# Side-chain swaps in a minibinder for a TonB-dependent receptor plug protein

The target was a TonB-dependent receptor plug domain-containing protein from Weeksellaceae.

Target sequence: MKIKKLFYTIIFALILFSCKSRSITYNHTKIVKLQENGYSVFFDTLKINFKNFYSSKEQVNRITKNNRNKTINIKSKGNSNIIESENLKNKTIKNLSIPEFGLLIIDGYPVSSENLKTNVLIDLNSIKNIKILSKKNYQDKFPHLDLKGGIVILQTK

Starting minibinder: SIEEIIKKYKELSSLAGVFILSAESYLNSPQKNDEVRFKQVIELGEKVIKMAADYKEFVIEELKKAQ

All structures here were computer-generated, and every binding effect was predicted from them rather than measured.

## 1. Gln40

With leucine in place of the binder's Gln40, computed binding was essentially unaltered. Both side chains lay against the target's Tyr109 from the second helix, suggesting that this contact did not need a polar amide. Nearby, binder Arg37 traded its hydrogen bond to the backbone of target Lys51 for a salt bridge with Asp107. The starting design remained the current lead.

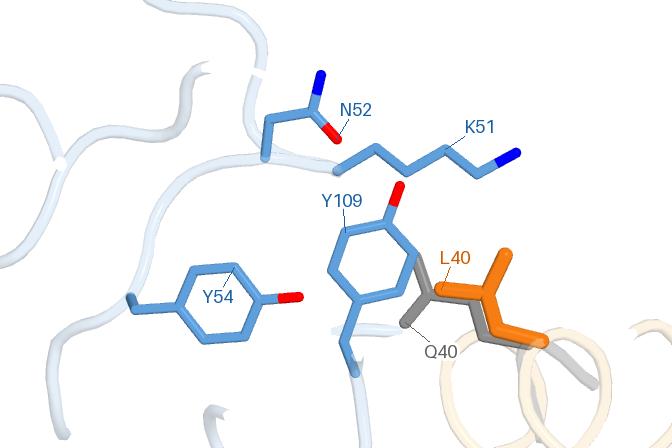
Leucine in place of binder Gln40 near target Lys51, Asn52, Tyr54 and Tyr109, with the old side chain gray, the new one orange and target residues blue. These views use one predicted model apiece and draw its polar contacts as dashes; the text counts only contacts that most of the models share.

## 2. Glu11 and Tyr26

The variant with aspartate in place of Glu11 and valine in place of Tyr26 was predicted to engage the target far less strongly than the current lead. Glu11 had rested on the target's His144, while Tyr26 had grazed Asp107 and Gly108. The variant could not be placed reliably on the target, leaving no contacts to explain the drop. Both swaps were discarded.

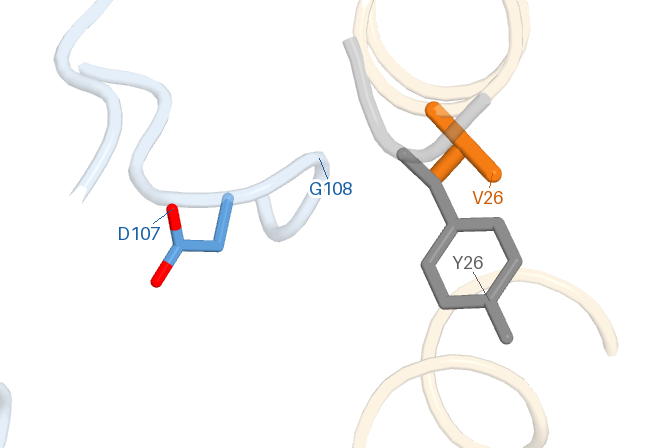
Valine in place of binder Tyr26, with target Asp107 and Gly108.

## 3. Ser22 and Gln31

Here's the takeaway for glycine in place of Ser22 and glutamate in place of Gln31: predicted binding deteriorated. Glycine lacked the hydroxyl that had bonded to the target's Gly108 backbone, and it also tends to loosen helices. Glu31, in the binder's loop, exchanged a hydrogen bond to target Thr156 for a salt bridge with Lys128. Binder Lys32 picked up Thr156, but Ser29, Glu35 and Arg37 lost hydrogen bonds. The new links apparently did not cover the losses, and neither swap was kept.

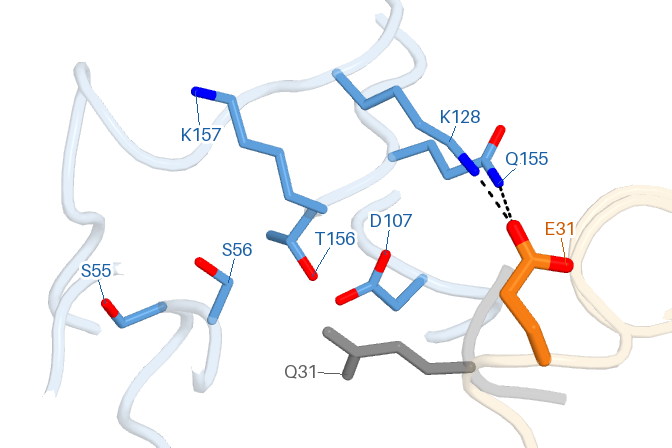
Glutamate in place of binder Gln31, with target residues including Asp107, Lys128 and Thr156.

## 4. Lys10 and Lys47

For isoleucine in place of Lys10 and leucine in place of Lys47, the computed result was about the same binding. Ile10 kept the contact with the target's Pro143 and added His144. Leu47 lost lysine's contact with target Leu116, and binder Val18 slipped off Leu103. Either these changes were minor or they cancelled, and the current lead stood.

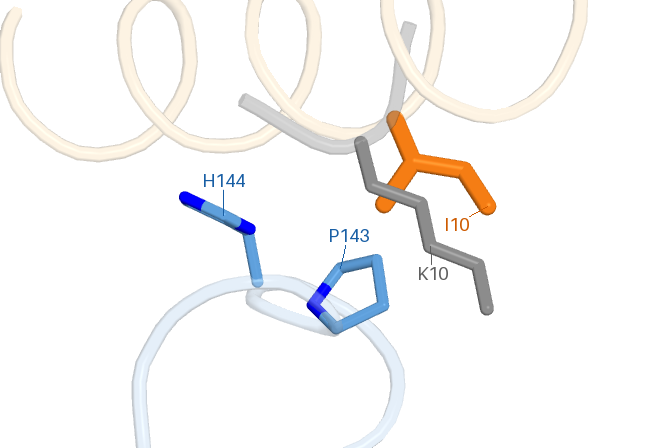
Isoleucine in place of binder Lys10, beside target Pro143 and His144.

## 5. Ala66

The variant with isoleucine in place of Ala66 was predicted to engage the target more strongly than the current lead. Neither residue made lasting contact with the target from this spot at the end of the second helix. Elsewhere, binder Ser22 settled against target Gly108, and Ser29 against Gln155. The effect was presumably indirect, as the contacts did not reveal its cause. This variant became the current lead.

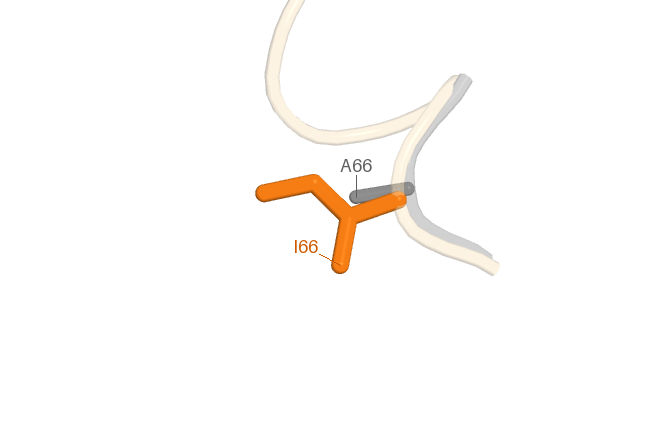
Isoleucine in place of binder Ala66, with no target residue near enough to draw.

## 6. Leu21

The takeaway for arginine in place of Leu21 was that predicted binding deteriorated sharply. From the first helix, leucine had nestled among the target's Ile105, Leu133, Phe142 and Ile151. Arginine retained only Leu133 and reached toward Tyr138, while the binder's loop also lost some packing. A long, charged side chain probably suited this hydrophobic patch poorly, since burying a charge means stripping away its water. Leucine stayed.

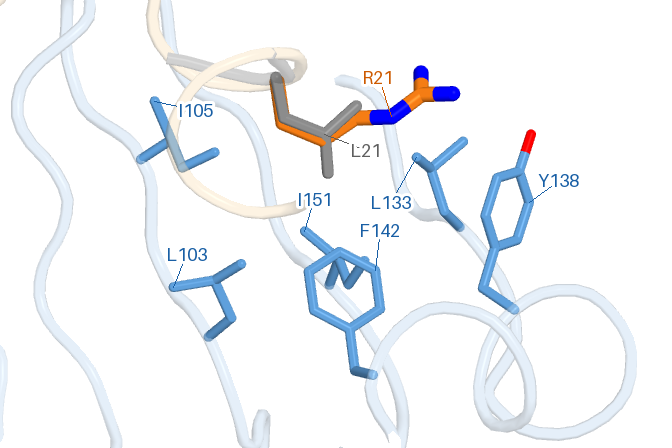
Arginine in place of binder Leu21, among target residues including Ile105, Leu133, Tyr138, Phe142 and Ile151.

## 7. Arg37 and Val41

Computed binding was much weaker with valine in place of Arg37 and asparagine in place of Val41. Arginine had lain on the target's Tyr54 and hydrogen-bonded to His28 and the backbone of Lys51 and Phe53. Valine, short and nonpolar, merely brushed Asp107. Asn41 bonded to the backbone of target Gly108, where Val41 had packed, while binder Ser22 lost its hold on that glycine. Losing the arginine network was a plausible cause, though the swaps were not separated. Both were dropped.

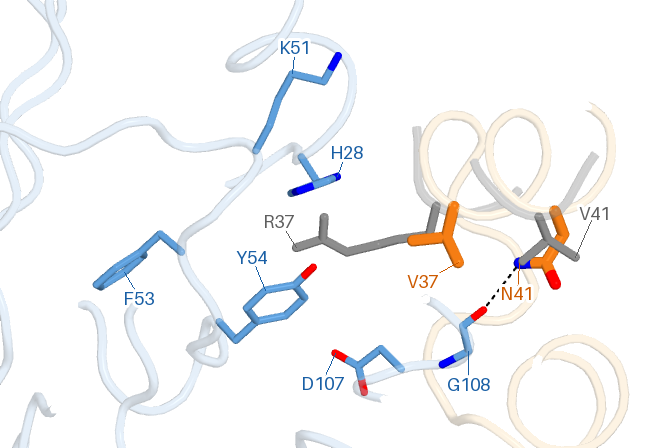
Valine in place of binder Arg37 and asparagine in place of Val41, with target His28, Lys51, Phe53, Tyr54, Asp107 and Gly108.

## 8. Gly17 and Ser29

The variant with phenylalanine in place of Gly17 and valine in place of Ser29 was predicted to bind far less strongly than the current lead. Glycine had only skimmed the target's Phe142, whereas the new ring met Tyr138, Phe142, Leu145 and Ile151. However, binder Ser14 and Val18 lost Phe142, and Ser14 lost its bond to the His144 backbone, as though the ring had crowded them out. Val29 touched target Asp107 but could not hydrogen-bond to it as serine had. Either swap could have been responsible, and neither was kept.

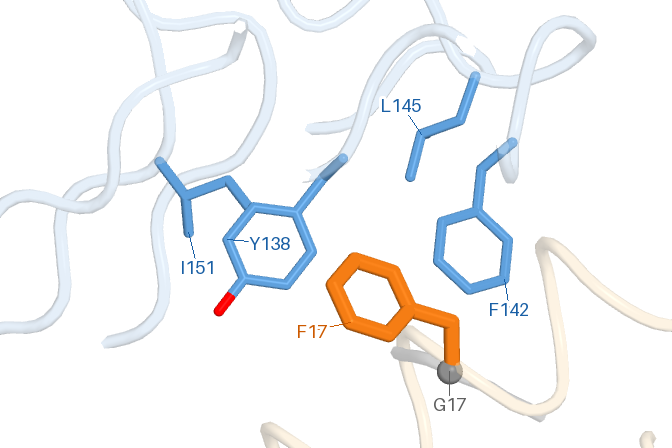
Phenylalanine in place of binder Gly17, with target Tyr138, Phe142, Leu145 and Ile151.

## 9. Asn28

Here's the takeaway for glutamate in place of Asn28: predicted binding held steady. Asparagine, at the end of the first helix, had been in marginal contact with the target's Gln155. Glutamate formed a salt bridge with Lys131. Such pairs often gain little when water competes for both charges, which may have applied here. The current lead was unchanged.

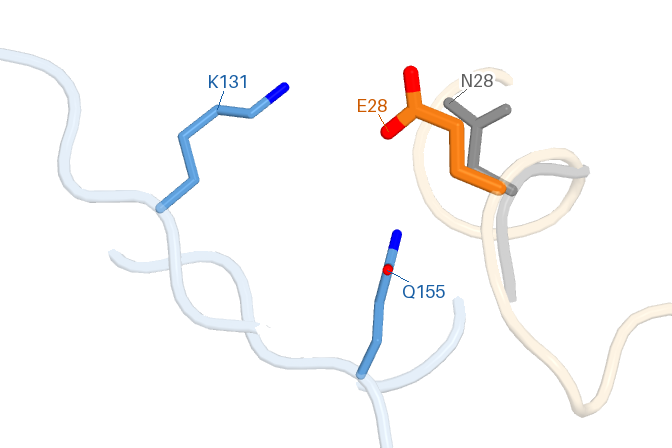
Glutamate in place of binder Asn28, with target Lys131 and Gln155.

## 10. Ala16 and Gly17

Leucine in place of Ala16 and serine in place of Gly17 gave tighter computed binding. Position 16 had no persistent target contact before or after. Ser17 hydrogen-bonded to the backbone of the target's Lys141 and packed against Lys141 and Phe142. Unlike phenylalanine, serine added contacts without displacing its neighbors, perhaps because it was small. Leu16 might also have helped by steadying the helix, so the credit was shared. This variant became the current lead.

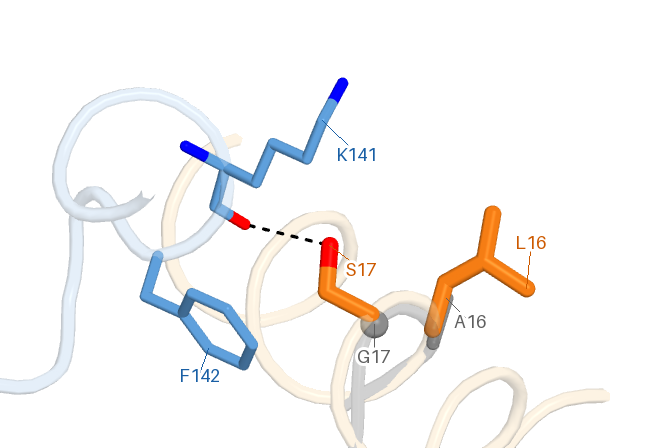
Serine in place of binder Gly17 and leucine in place of Ala16, with target Lys141 and Phe142.

## 11. Ser14

The variant with phenylalanine in place of Ser14 was predicted to engage the target much more weakly than the current lead. Serine had tucked against the target's Phe142 and His144, bonding to the latter's backbone. Phenylalanine touched Phe142 and Leu145 but gave up that bond. Binder Lys10 and Ser13 also came off target Pro143, and Ser17 stopped packing on Lys141. The bulky ring seemed to pry the first helix away from this target loop, and serine stayed.

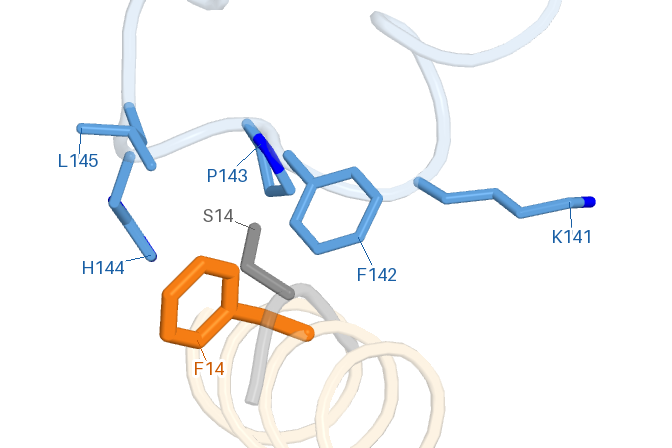
Phenylalanine in place of binder Ser14, with target Lys141, Phe142, Pro143, His144 and Leu145.

## 12. Ser29 and Gln40

With lysine in place of Ser29 and leucine in place of Gln40, the takeaway was a steep fall in predicted binding. Lys29 abandoned the hydrogen bond to the target's Asp107 and bonded to Thr156 and Lys157, while binder Pro30 and Gln31 lost contacts in that area. Leu40 again lay on target Tyr109. Since that swap alone had been neutral in the starting design, lysine was the likelier cause, perhaps by shifting the binder's loop. The pair was set aside.

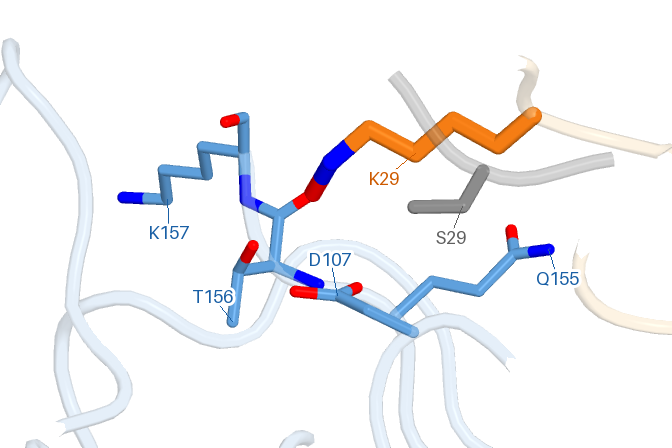
Lysine in place of binder Ser29, with target Asp107, Gln155, Thr156 and Lys157.

## 13. Glu11 and Glu35

Computed binding was about unchanged with arginine in place of Glu11 and glutamine in place of Glu35. Arg11 still rested on the target's His144 and added a hydrogen bond to it. Gln35, like the glutamate before it, only skirted target Thr29. Neither negative charge appeared essential, and the current lead stood.

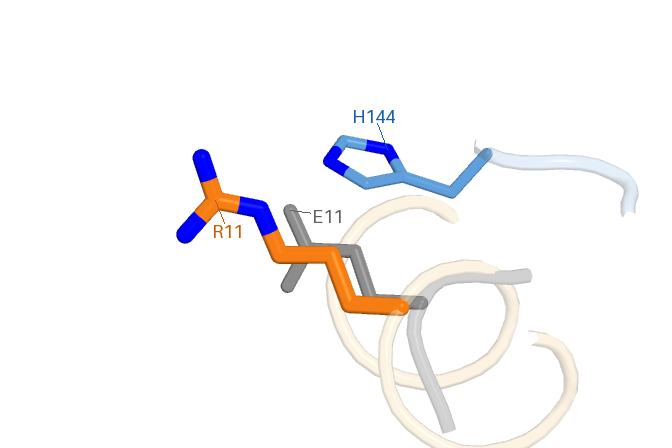
Arginine in place of binder Glu11, beside target His144.

## 14. Val18 and Tyr26

The variant with alanine in place of Val18 and lysine in place of Tyr26 was predicted to bind far less strongly than the current lead. Valine had fitted against the target's Leu103, Pro110 and Phe142, a nonpolar surface that alanine hardly reached. Lys26 lay against target Gly108, while binder Ser25 and Ser29 lost their hydrogen bonds to Gln155 and Asp107. An underfilled hydrophobic patch was one possible cause, but both variants that replaced Tyr26 fared badly, so it may have mattered too. Neither swap was kept.

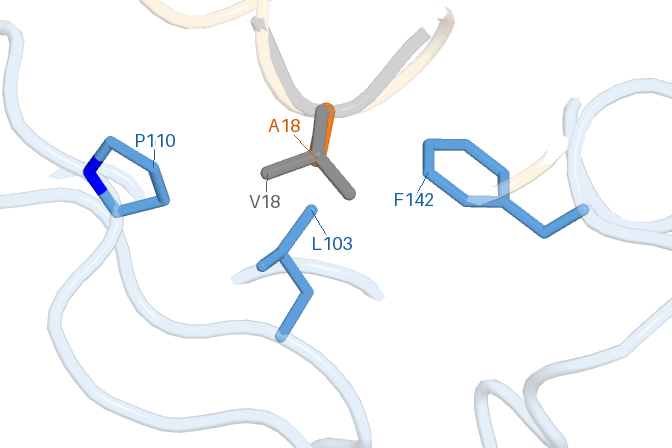
Alanine in place of binder Val18, with target Leu103, Pro110 and Phe142.

## 15. Asp34 and Val59

Here's the takeaway for asparagine in place of Asp34 and alanine in place of Val59: predicted binding improved. Asn34, in the binder's loop, packed against and hydrogen-bonded to the target's His28 just as aspartate had, but without the charge. Position 59, on the second helix, had no stable target contact with either residue. The contacts did not explain the gain or assign it to one swap. This variant became the current lead.

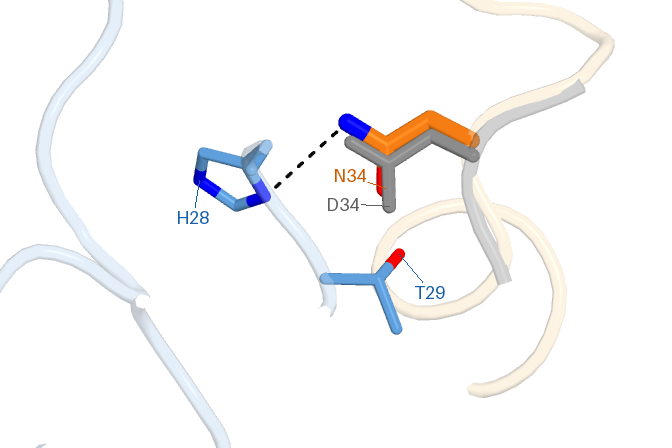
Asparagine in place of binder Asp34, with target His28 and Thr29.

## 16. Ser29 and Leu44

Glutamine in place of Ser29 and tyrosine in place of Leu44 gave weaker computed binding. Gln29 stayed against the target's Gln155 but lost the hydrogen bond to Asp107, and binder Pro30 moved from Lys157 to Gln155. Tyr44 rested on target Pro110 as leucine had, finding no new partner for its extra bulk. The missing Asp107 bond echoed the other Ser29 variants, though tyrosine could also have contributed. Both swaps were dropped.

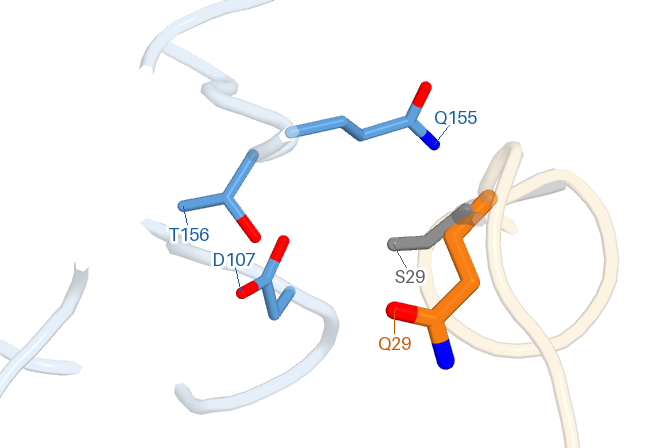
Glutamine in place of binder Ser29, with target Asp107, Gln155 and Thr156.

## The final design

The best design was variant 15, which carried Leu16, Ser17, Asn34, Ala59 and Ile66. It was predicted to bind far better than the starting design, with a confidently modelled interface.

Final sequence: SIEEIIKKYKELSSLLSVFILSAESYLNSPQKNNEVRFKQVIELGEKVIKMAADYKEFAIEELKKIQ

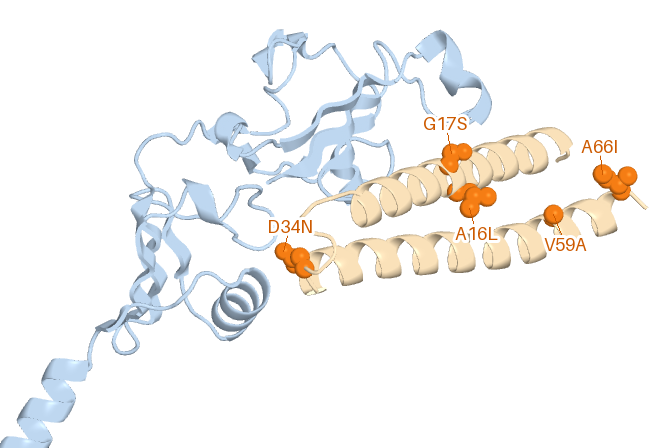
The final complex, with the target pale blue, the binder pale orange and side chains that differ from the start as orange spheres.

## What this target wants

The predictions favored a first helix with aliphatic side chains at its center. Binder Leu21 and Val18 together covered the target's Leu103, Ile105, Pro110, Leu133, Phe142 and Ile151. Small polar residues suited the flanks, where Ser14 and Ser17 bonded to the backbone of the target loop from Lys141 to His144, and Ser22 and Ser25 to that of Gly108.

Farther along, they favored binder Ser29 against target Asp107, Asn34 against His28, and a long hydrogen-bond donor, Arg37, spanning His28, Lys51, Phe53 and Tyr54. Every larger residue tried at 29 lost the Asp107 bond and accompanied weaker predicted binding, though always alongside another swap.

The clearest things to avoid, by these predictions, were arginine at binder position 21 and a bulky ring at 14. Paired swaps also cautioned against a ring at 17, shrinking Val18, Ser22 or Arg37, and replacing Tyr26. Positions 10, 28, 35, 40 and 47, and arginine at 11, offered some latitude, but extra contacts alone did not ensure better predicted binding. Gains came from modest swaps, some away from the interface, that left the central contacts intact.